# Side-chain changes in a minibinder for a bacterial pseudouridine synthase

The target was a bacterial pseudouridine synthase: MARVILFNKPFGVLSQFTDTRSPTERPTLSRYVDVPAVYPAGRLDRDSEGLLVLTDDGRLQARIASPKARTEKVYLAQVEGDPDDDALAPLRRGLELKDGPTRPAVARLIEPPALWERDPPVRFRKSVPDRWVEVTITEGRNRQVRRMCAAIGFPVLRLVRWRVGDWTLEGLAPGAWRDA

The starting minibinder was: MKTNKEKFAAIFKKIKEYDEDISDYFYDLYAASTTEEEENKLLESIKEYFKSKGLDFDEFYKSLN

This is the structural model for those sequences.
């Protein structure tokens, strides 16, 4: 039986168990997940929060990480600015990034979600509005949601991966994990 | 002569000495840029950041050639 761990990754934590390349000590999964023989199925950026799936099953890892499998990933993005619904249309159609076009995505404005406080607090400009956008993608290139939002003029201030496939963060506190 | 890509990489490396999160923010803007005009606007924002840290962007940027 495959073991599947759902972890709510805090801001600043690396999606790996060791940090052999940094000249400064950075938090890793080892501080939070004491489950042997699991490894990340798709990584989150250091400065992203939210759902990281860990497993001992290579088929599951490939399904989550591979764009060919088209596993849905839902992000909650706090963006700088005040986009209206029409401003999100390029996210939906797909847009050109330096490493090629993105797939069509689901994108919608949402009310500010009831999330935990980020530590450290989000840095934002006081005179500039911010809005929340829900973005669903079926691929995961380097910093993709961040680059997509920046490309339409609304750079990301905070990014939380809420859902991977059918698994969500519902009921899972930052830094905590549970069996799926 | 460094390419624009190489110049931006050096800029992000320099900013990372001060703040990895700000460096990543500027990288996201660069990676989203597709025109020279967008890249020039980004350089102006980076120049403001350097100024806020007491750094001379024009001198740094000139040194990249």
């Amino acid at each position: 039986m495959a073991r599947v761990i759902l972890f709510n990754k805090p801001f600043g934590v690396l999606s790996q168990f060791t940090d052999t390349r940094s000249p400064t000590e950075r938090p890793t999964l080892s501080r939070y997940v004491d489950v042997p023989a699991v490894y990340p199925a798709g990584r989150l950026d250091r400065d992203s929060e939210g759902l990281l799936v860990l497993t001992d099953d290579g088929r599951l890892q490939a399904r989550i990480a591979s764009p060919k499998a088209r596993t849905e990933k839902v992000y909650l993005a706090q963006v700088e600015g005040d986009p209206d619904d029409d401003a999100l249309a390029p996210l939906r159609r797909g847009l050109e990034l330096k490493d090629g076009p993105t797939r069509p995505a689901v994108a919608r404005l949402i009310e500010p979600p009831a999330l935990w406080e980020r530590d450290p607090p989000v840095r934002f400009r006081k005179s500039v509005p911010d809005r929340w956008v829900e973005v669903t993608i079926t691929e995961g290139r380097n910093r993709q949601v961040r680059r997509m939002c920046a490309a339409i003029g609304f750079p990301v201030l905070r990014l939380v991966r809420w859902r991977v496939g059918d698994w969500t963060l519902e009921g899972l506190a930052p830094g905590a994990w549970r069996d799926a | 002569m460094k390419t624009n890509k190489e110049k931006f990489a050096a800029i992000f490396k320099k900013i990372k000495e001060y703040d990895e999160d700000i460096s990543d923010y500027f990288y996201d803007l660069y990676a989203a840029s597709t025109t020279e005009e967008e890249e020039n606007k980004l350089l102006e924002s980076i120049k403001e950041y350097f100024k806020s840290k007491g750094l001379d962007f024009d001198e740094f940027y000139k040194s990249l050639n």

Every structure and outcome here came from a model's prediction, and none from an experiment.

## Trial 1: Y25->I

The change Y25->I, in the binder's second helix, left the design about as likely to bind, by the model. Tyrosine had rested against target P155, and isoleucine kept that contact while also reaching target L157. Several polar contacts rearranged elsewhere. A branched hydrophobic side chain apparently served about as well as the ring. The starting design remained the incumbent, the best so far.

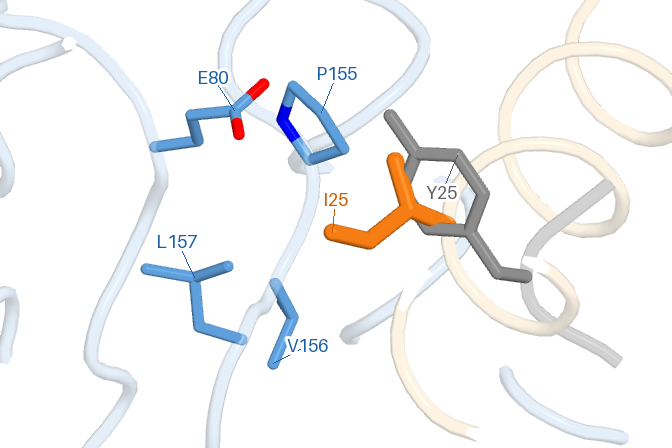
Y25->I, with the old side chain in gray, the new one in orange, and target E80, P155, V156 and L157 in blue. Each close-up shows one of several predicted models, with close polar atoms joined by dashes; the discussion ignores those that don't recur across predictions.

## Trial 2: E20->D

With E20->D, also in the second helix, the model judged binding less likely. The glutamate had formed salt bridges with target R26 and R46, and the variant could not be placed reliably. Aspartate keeps the charge but is one carbon shorter, so reach may have mattered.

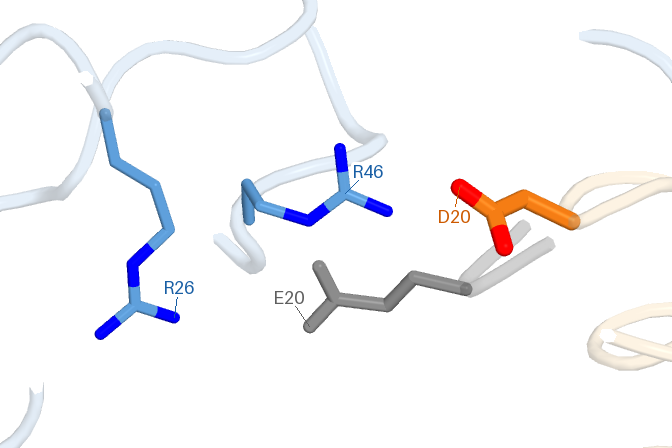
E20->D beside target R26 and R46.

## Trial 3: Y27->W and A32->F

Pairing Y27->W with A32->F made the design far less likely to bind, by the model. Binder Y27 had leaned on target R143, while binder A32 sat against R147, A150 and A151 of a target helix. No dependable pose emerged. Both side chains grew, which suggested crowding, though the trial could not separate their effects.

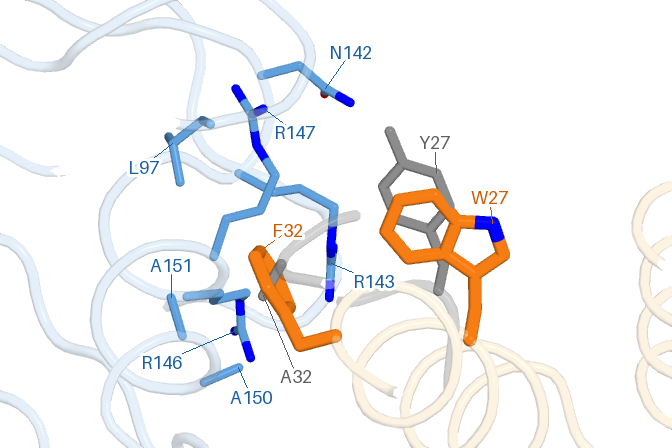
Y27->W and A32->F among target residues including R143, R147, A150 and A151.

## Trial 4: E39->G

In the third helix, E39->G lowered the predicted likelihood of binding. The glutamate had made a salt bridge with target K98, and the variant's placement was uncertain. Glycine removes the charge and also tends to destabilize helices, so either effect could have been responsible.

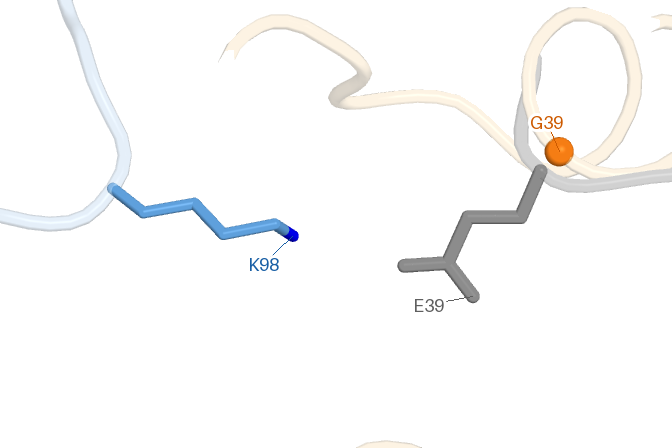
E39->G near target K98, with the variant laid onto the earlier design's pose.

## Trial 5: A32->M

A32->M came alone, and the model rated it far less likely to bind. Where alanine's methyl group had fitted against target R147, A150 and A151, methionine gave no convincing complex. Since even a flexible side chain fared badly, the two helices probably lay too close for added bulk.

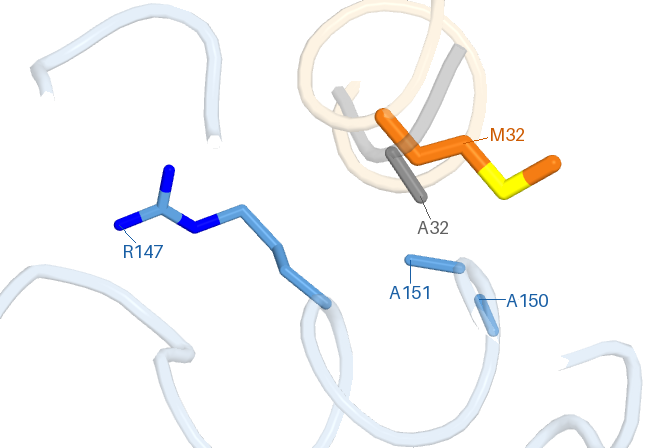
A32->M facing target R147, A150 and A151.

## Trial 6: E20->D and D28->Y

Binding became far less likely, by the model, when E20->D was combined with D28->Y. Binder D28 had formed a salt bridge with target R143 and lain against target R146. The variant had no trustworthy pose. The drop exceeded that for E20->D alone, suggesting an extra cost for replacing a small acid with a neutral ring among arginines.

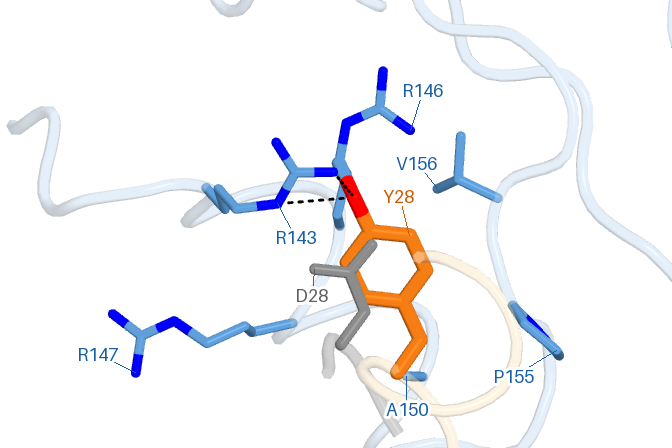
D28->Y with nearby target residues, including R143, R146 and R147.

## Trial 7: Y27->W and S33->L

Y27->W together with S33->L gave a design the model found less likely to bind. In the incumbent, Y27 met target R143, and the loop residue S33 had a backbone hydrogen bond with target K98. The new arrangement was too uncertain to explain the loss. It was milder than in trial 3, hinting that A32->F had contributed there.

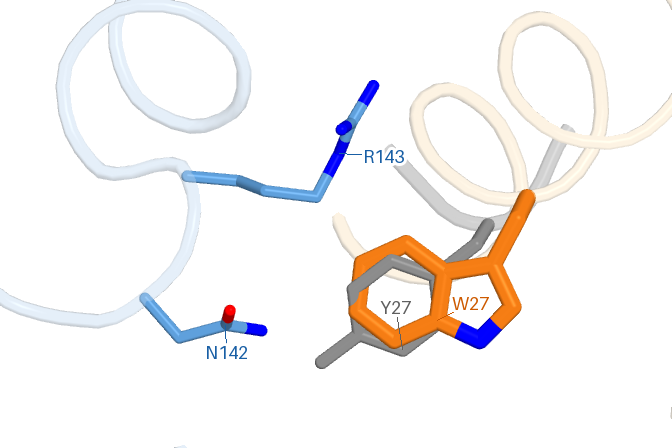
Y27->W next to target N142 and R143.

## Trial 8: E20->D and D24->E

This trial joined E20->D to D24->E, and binding was predicted to be less likely. Binder D24 had mixed surroundings, with a salt bridge to target R46 but a like charge close by in target D47. Glutamate retained that negative charge. With no reliable pose, and with E20->D already unfavorable alone, the effect of D24->E stayed unclear.

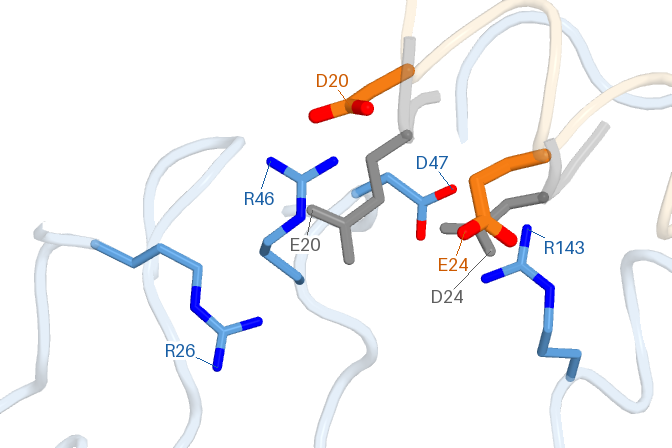
E20->D and D24->E with target R26, R46, D47 and R143.

## Trial 9: Y25->F and Y30->K

The model scored Y25->F with Y30->K as far less likely to bind. Binder Y25 had touched target P155, and binder Y30 had lain along target K98, but the variant found no settled position. A lysine facing another lysine may have been repelled, although losing the hydroxyl at binder position 25 could also have counted.

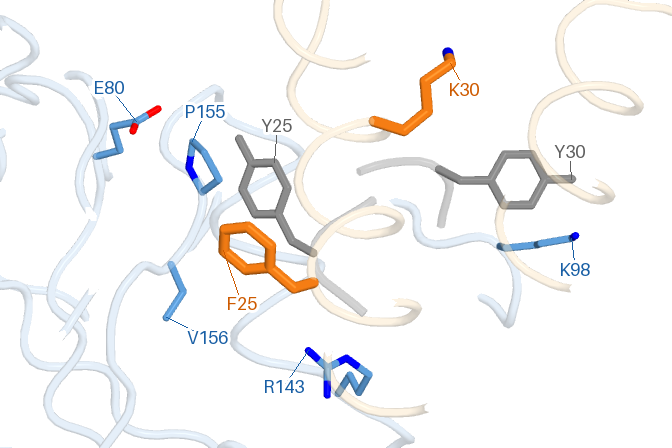
Y25->F and Y30->K amid target residues including E80, K98 and P155.

## Trial 10: L29->I

L29->I, in the second helix, made the design more likely to bind, by the model. Both side chains rested on target P155, so that contact did not explain the gain. Elsewhere, binder Y25 acquired a hydrogen bond to target E80, while binder E20 lost its bridge to target R26 and binder D24 its packing against target R143. Moving the side chain's branch point may have reseated the helix. This variant became the incumbent.

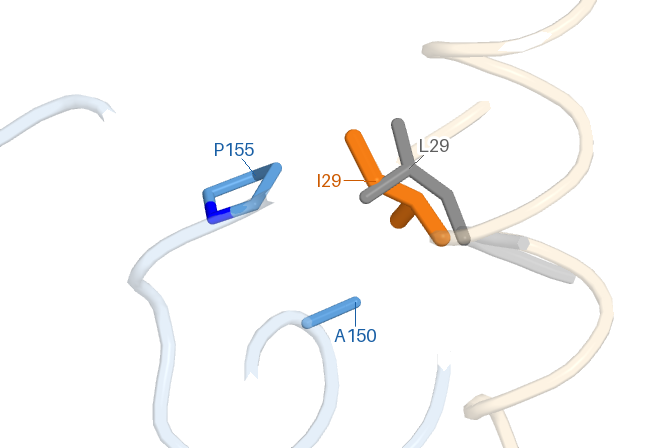
L29->I beside target A150 and P155.

## Trial 11: A31->Y and A32->F

On the new incumbent, A31->Y and A32->F left binding far less likely in the prediction. Both alanines had nestled against target R147, with binder A32 also meeting target A150 and A151. The model could not position the variant with confidence. Neither change was isolated, but the result fitted the crowding inferred from A32->M.

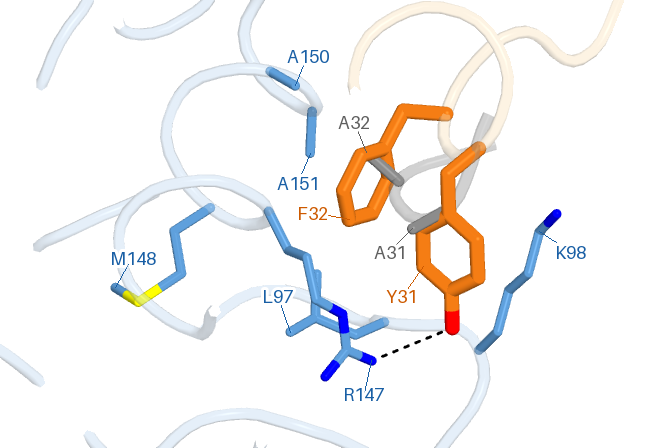
A31->Y and A32->F opposite target residues including R147, A150 and A151.

## Trial 12: D19->L

A design carrying D19->L, in the loop before the second helix, was far less likely to bind, by the model. Aspartate had formed a salt bridge with target R123, which leucine cannot do, and no credible pose remained. The cost may have come from the lost charge, from putting a greasy group in a polar loop, or from both.

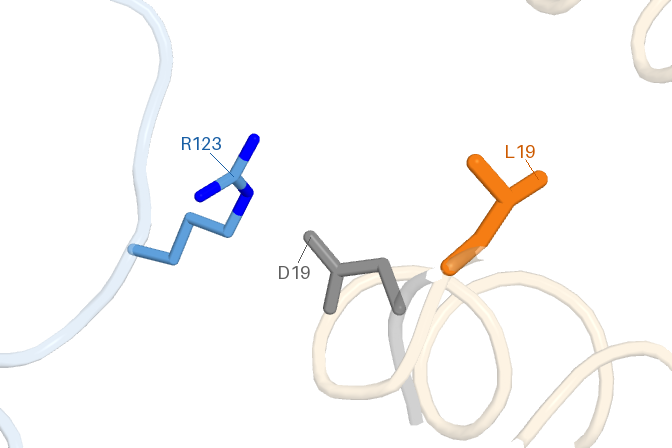
D19->L near target R123.

## Trial 13: A31->D

After A31->D, the model considered binding less likely. Aspartate kept alanine's contact with target R147 and added a salt bridge to it, but binder A32 lost its own contact with that arginine. The new charge pair was perhaps worth less than the close fit it disturbed, and aspartate also favors helices less than alanine does.

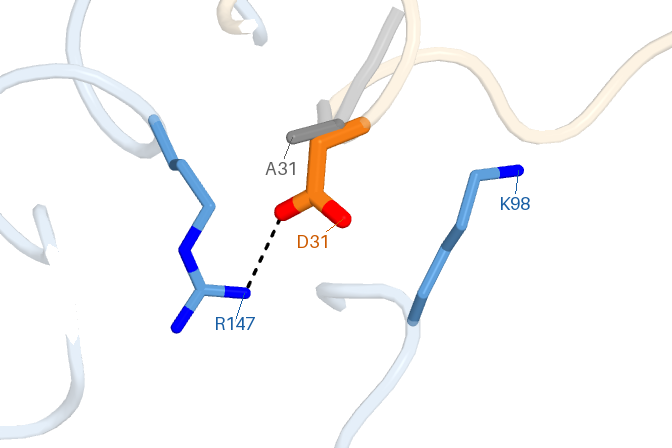
A31->D with target K98 and R147.

## Trial 14: Y25->E and T34->Q

Y25->E and T34->Q together sharply reduced the modelled likelihood of binding. Binder Y25 had hydrogen-bonded to target E80 and packed against both it and target P155, whereas binder T34 only grazed target E96. The variant's pose was unresolved. Placing an acid beside target E80 was a plausible cause, though the two changes were not tested apart.

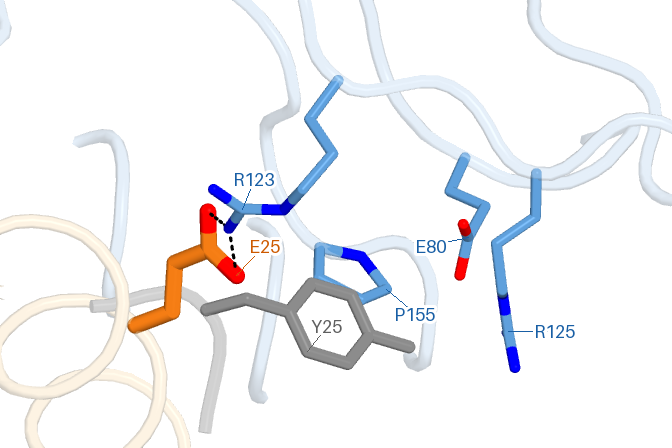
Y25->E among target E80, R123, R125 and P155.

## Trial 15: I22->A and T34->L

With I22->A and T34->L, the design was far more likely to bind, by the model. In the binder's loop, threonine had scarcely reached target E96, but leucine lay against target E96, L97 and K98. Binder I22 had only brushed target R123, and its replacement made no consistent contact at this stage.

The contacts around target K98 also reorganized. Binder Y30 traded its packing for a backbone hydrogen bond, while the hydrogen bond from binder S33 and the salt bridge from binder E39 disappeared. Leucine plausibly helped by covering nonpolar parts of this target loop, since even charged residues have hydrocarbon stems. The credit nevertheless belonged to the pair, and both changes joined I29 in the incumbent.

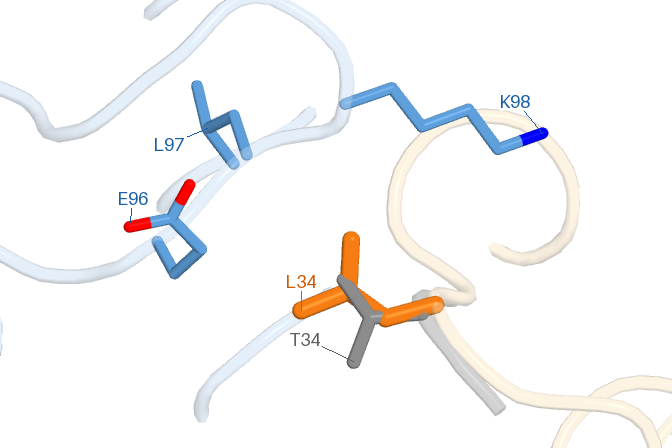
T34->L alongside target E96, L97 and K98.

## Trial 16: D19->S and D24->N

The combination of D19->S and D24->N raised the predicted likelihood of binding. By now binder D19 had only a glancing contact with target R123, and serine had a similarly faint one with target F124. Binder D24 had sat near the like charge of target D47, whereas asparagine packed against that residue and hydrogen-bonded to it.

An amide is about the size of the acid but is neutral and can donate hydrogen bonds, so it probably turned a repulsion into an attraction. Neither change was tried alone, and both were carried forward.

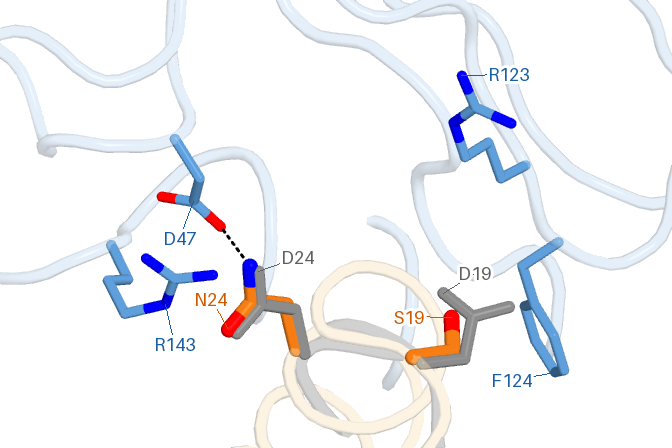
D19->S and D24->N with target D47, R123, F124 and R143.

## Trial 17: Y25->K

Y25->K produced a variant less likely to bind than the incumbent, by the model. Tyrosine had hydrogen-bonded to target E80 and packed against target E80, F124, P155 and L157. Lysine made a salt bridge with target E80, but kept only the proline among those packing partners and came near the positive charge of target R125. The bridge apparently did not make up for the lost packing and added repulsion, and tyrosine stayed.

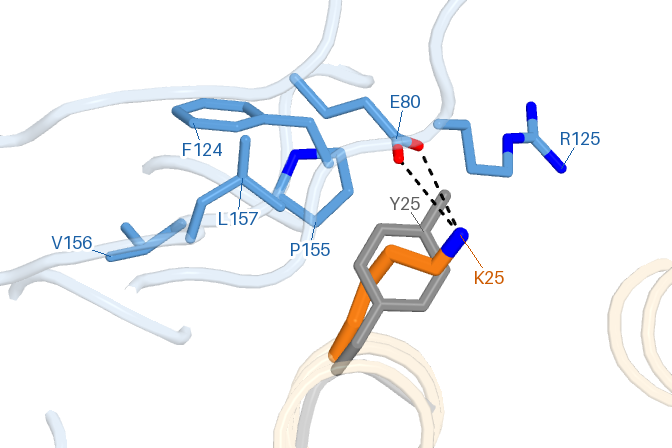
Y25->K surrounded by target E80, F124, R125, P155, V156 and L157.

## The best design and what the predictions favored

The best design was the incumbent from trial 16, carrying D19->S, I22->A, D24->N, L29->I and T34->L. By the model, it was far more likely to bind than the start, and its interface was predicted with confidence.

Its sequence was: MKTNKEKFAAIFKKIKEYSEDASNYFYDIYAASLTEEEENKLLESIKEYFKSKGLDFDEFYKSLN

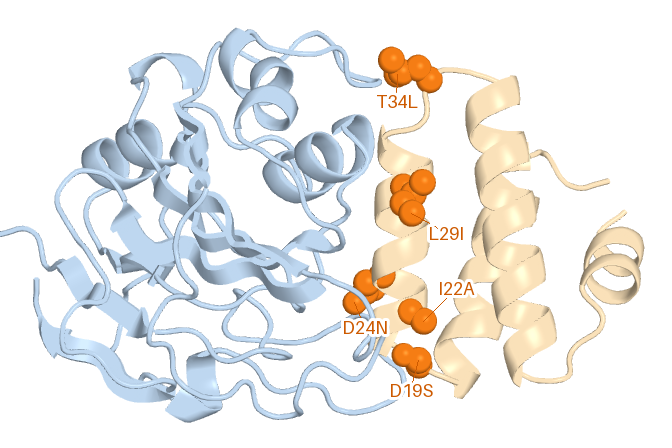
The whole final complex, with the target in pale blue, the binder in pale orange, and side chains that differ from the start as orange spheres.

The binder's second helix and the loop after it carried most of the interface. Facing the target's arginines, the predictions favored acids: binder E20 for target R46, binder D21 for target R118, and binder D28 for target R143 and R146. Beside target D47 they favored a neutral amide at binder position 24, tested together with serine at 19.

Around target P155, the preferred binder residues were I29 and Y25, the tyrosine offering both a ring for packing and a hydroxyl for target E80. Binder A22, F26 and Y49 gathered around target F124 in the final complex, and binder Y27 rested on target R143. The small binder residues A31 and A32 suited the target helix at R147, while hydrophobic binder L34, introduced along with A22, covered the target loop from E96 to K98.

On the binder, the predictions argued against bulk at position 32, a shorter acid at 20, leucine at 19 and glycine at 39. They also disfavored aspartate at 31 and lysine at 25, each of which gained a salt bridge while giving up existing packing.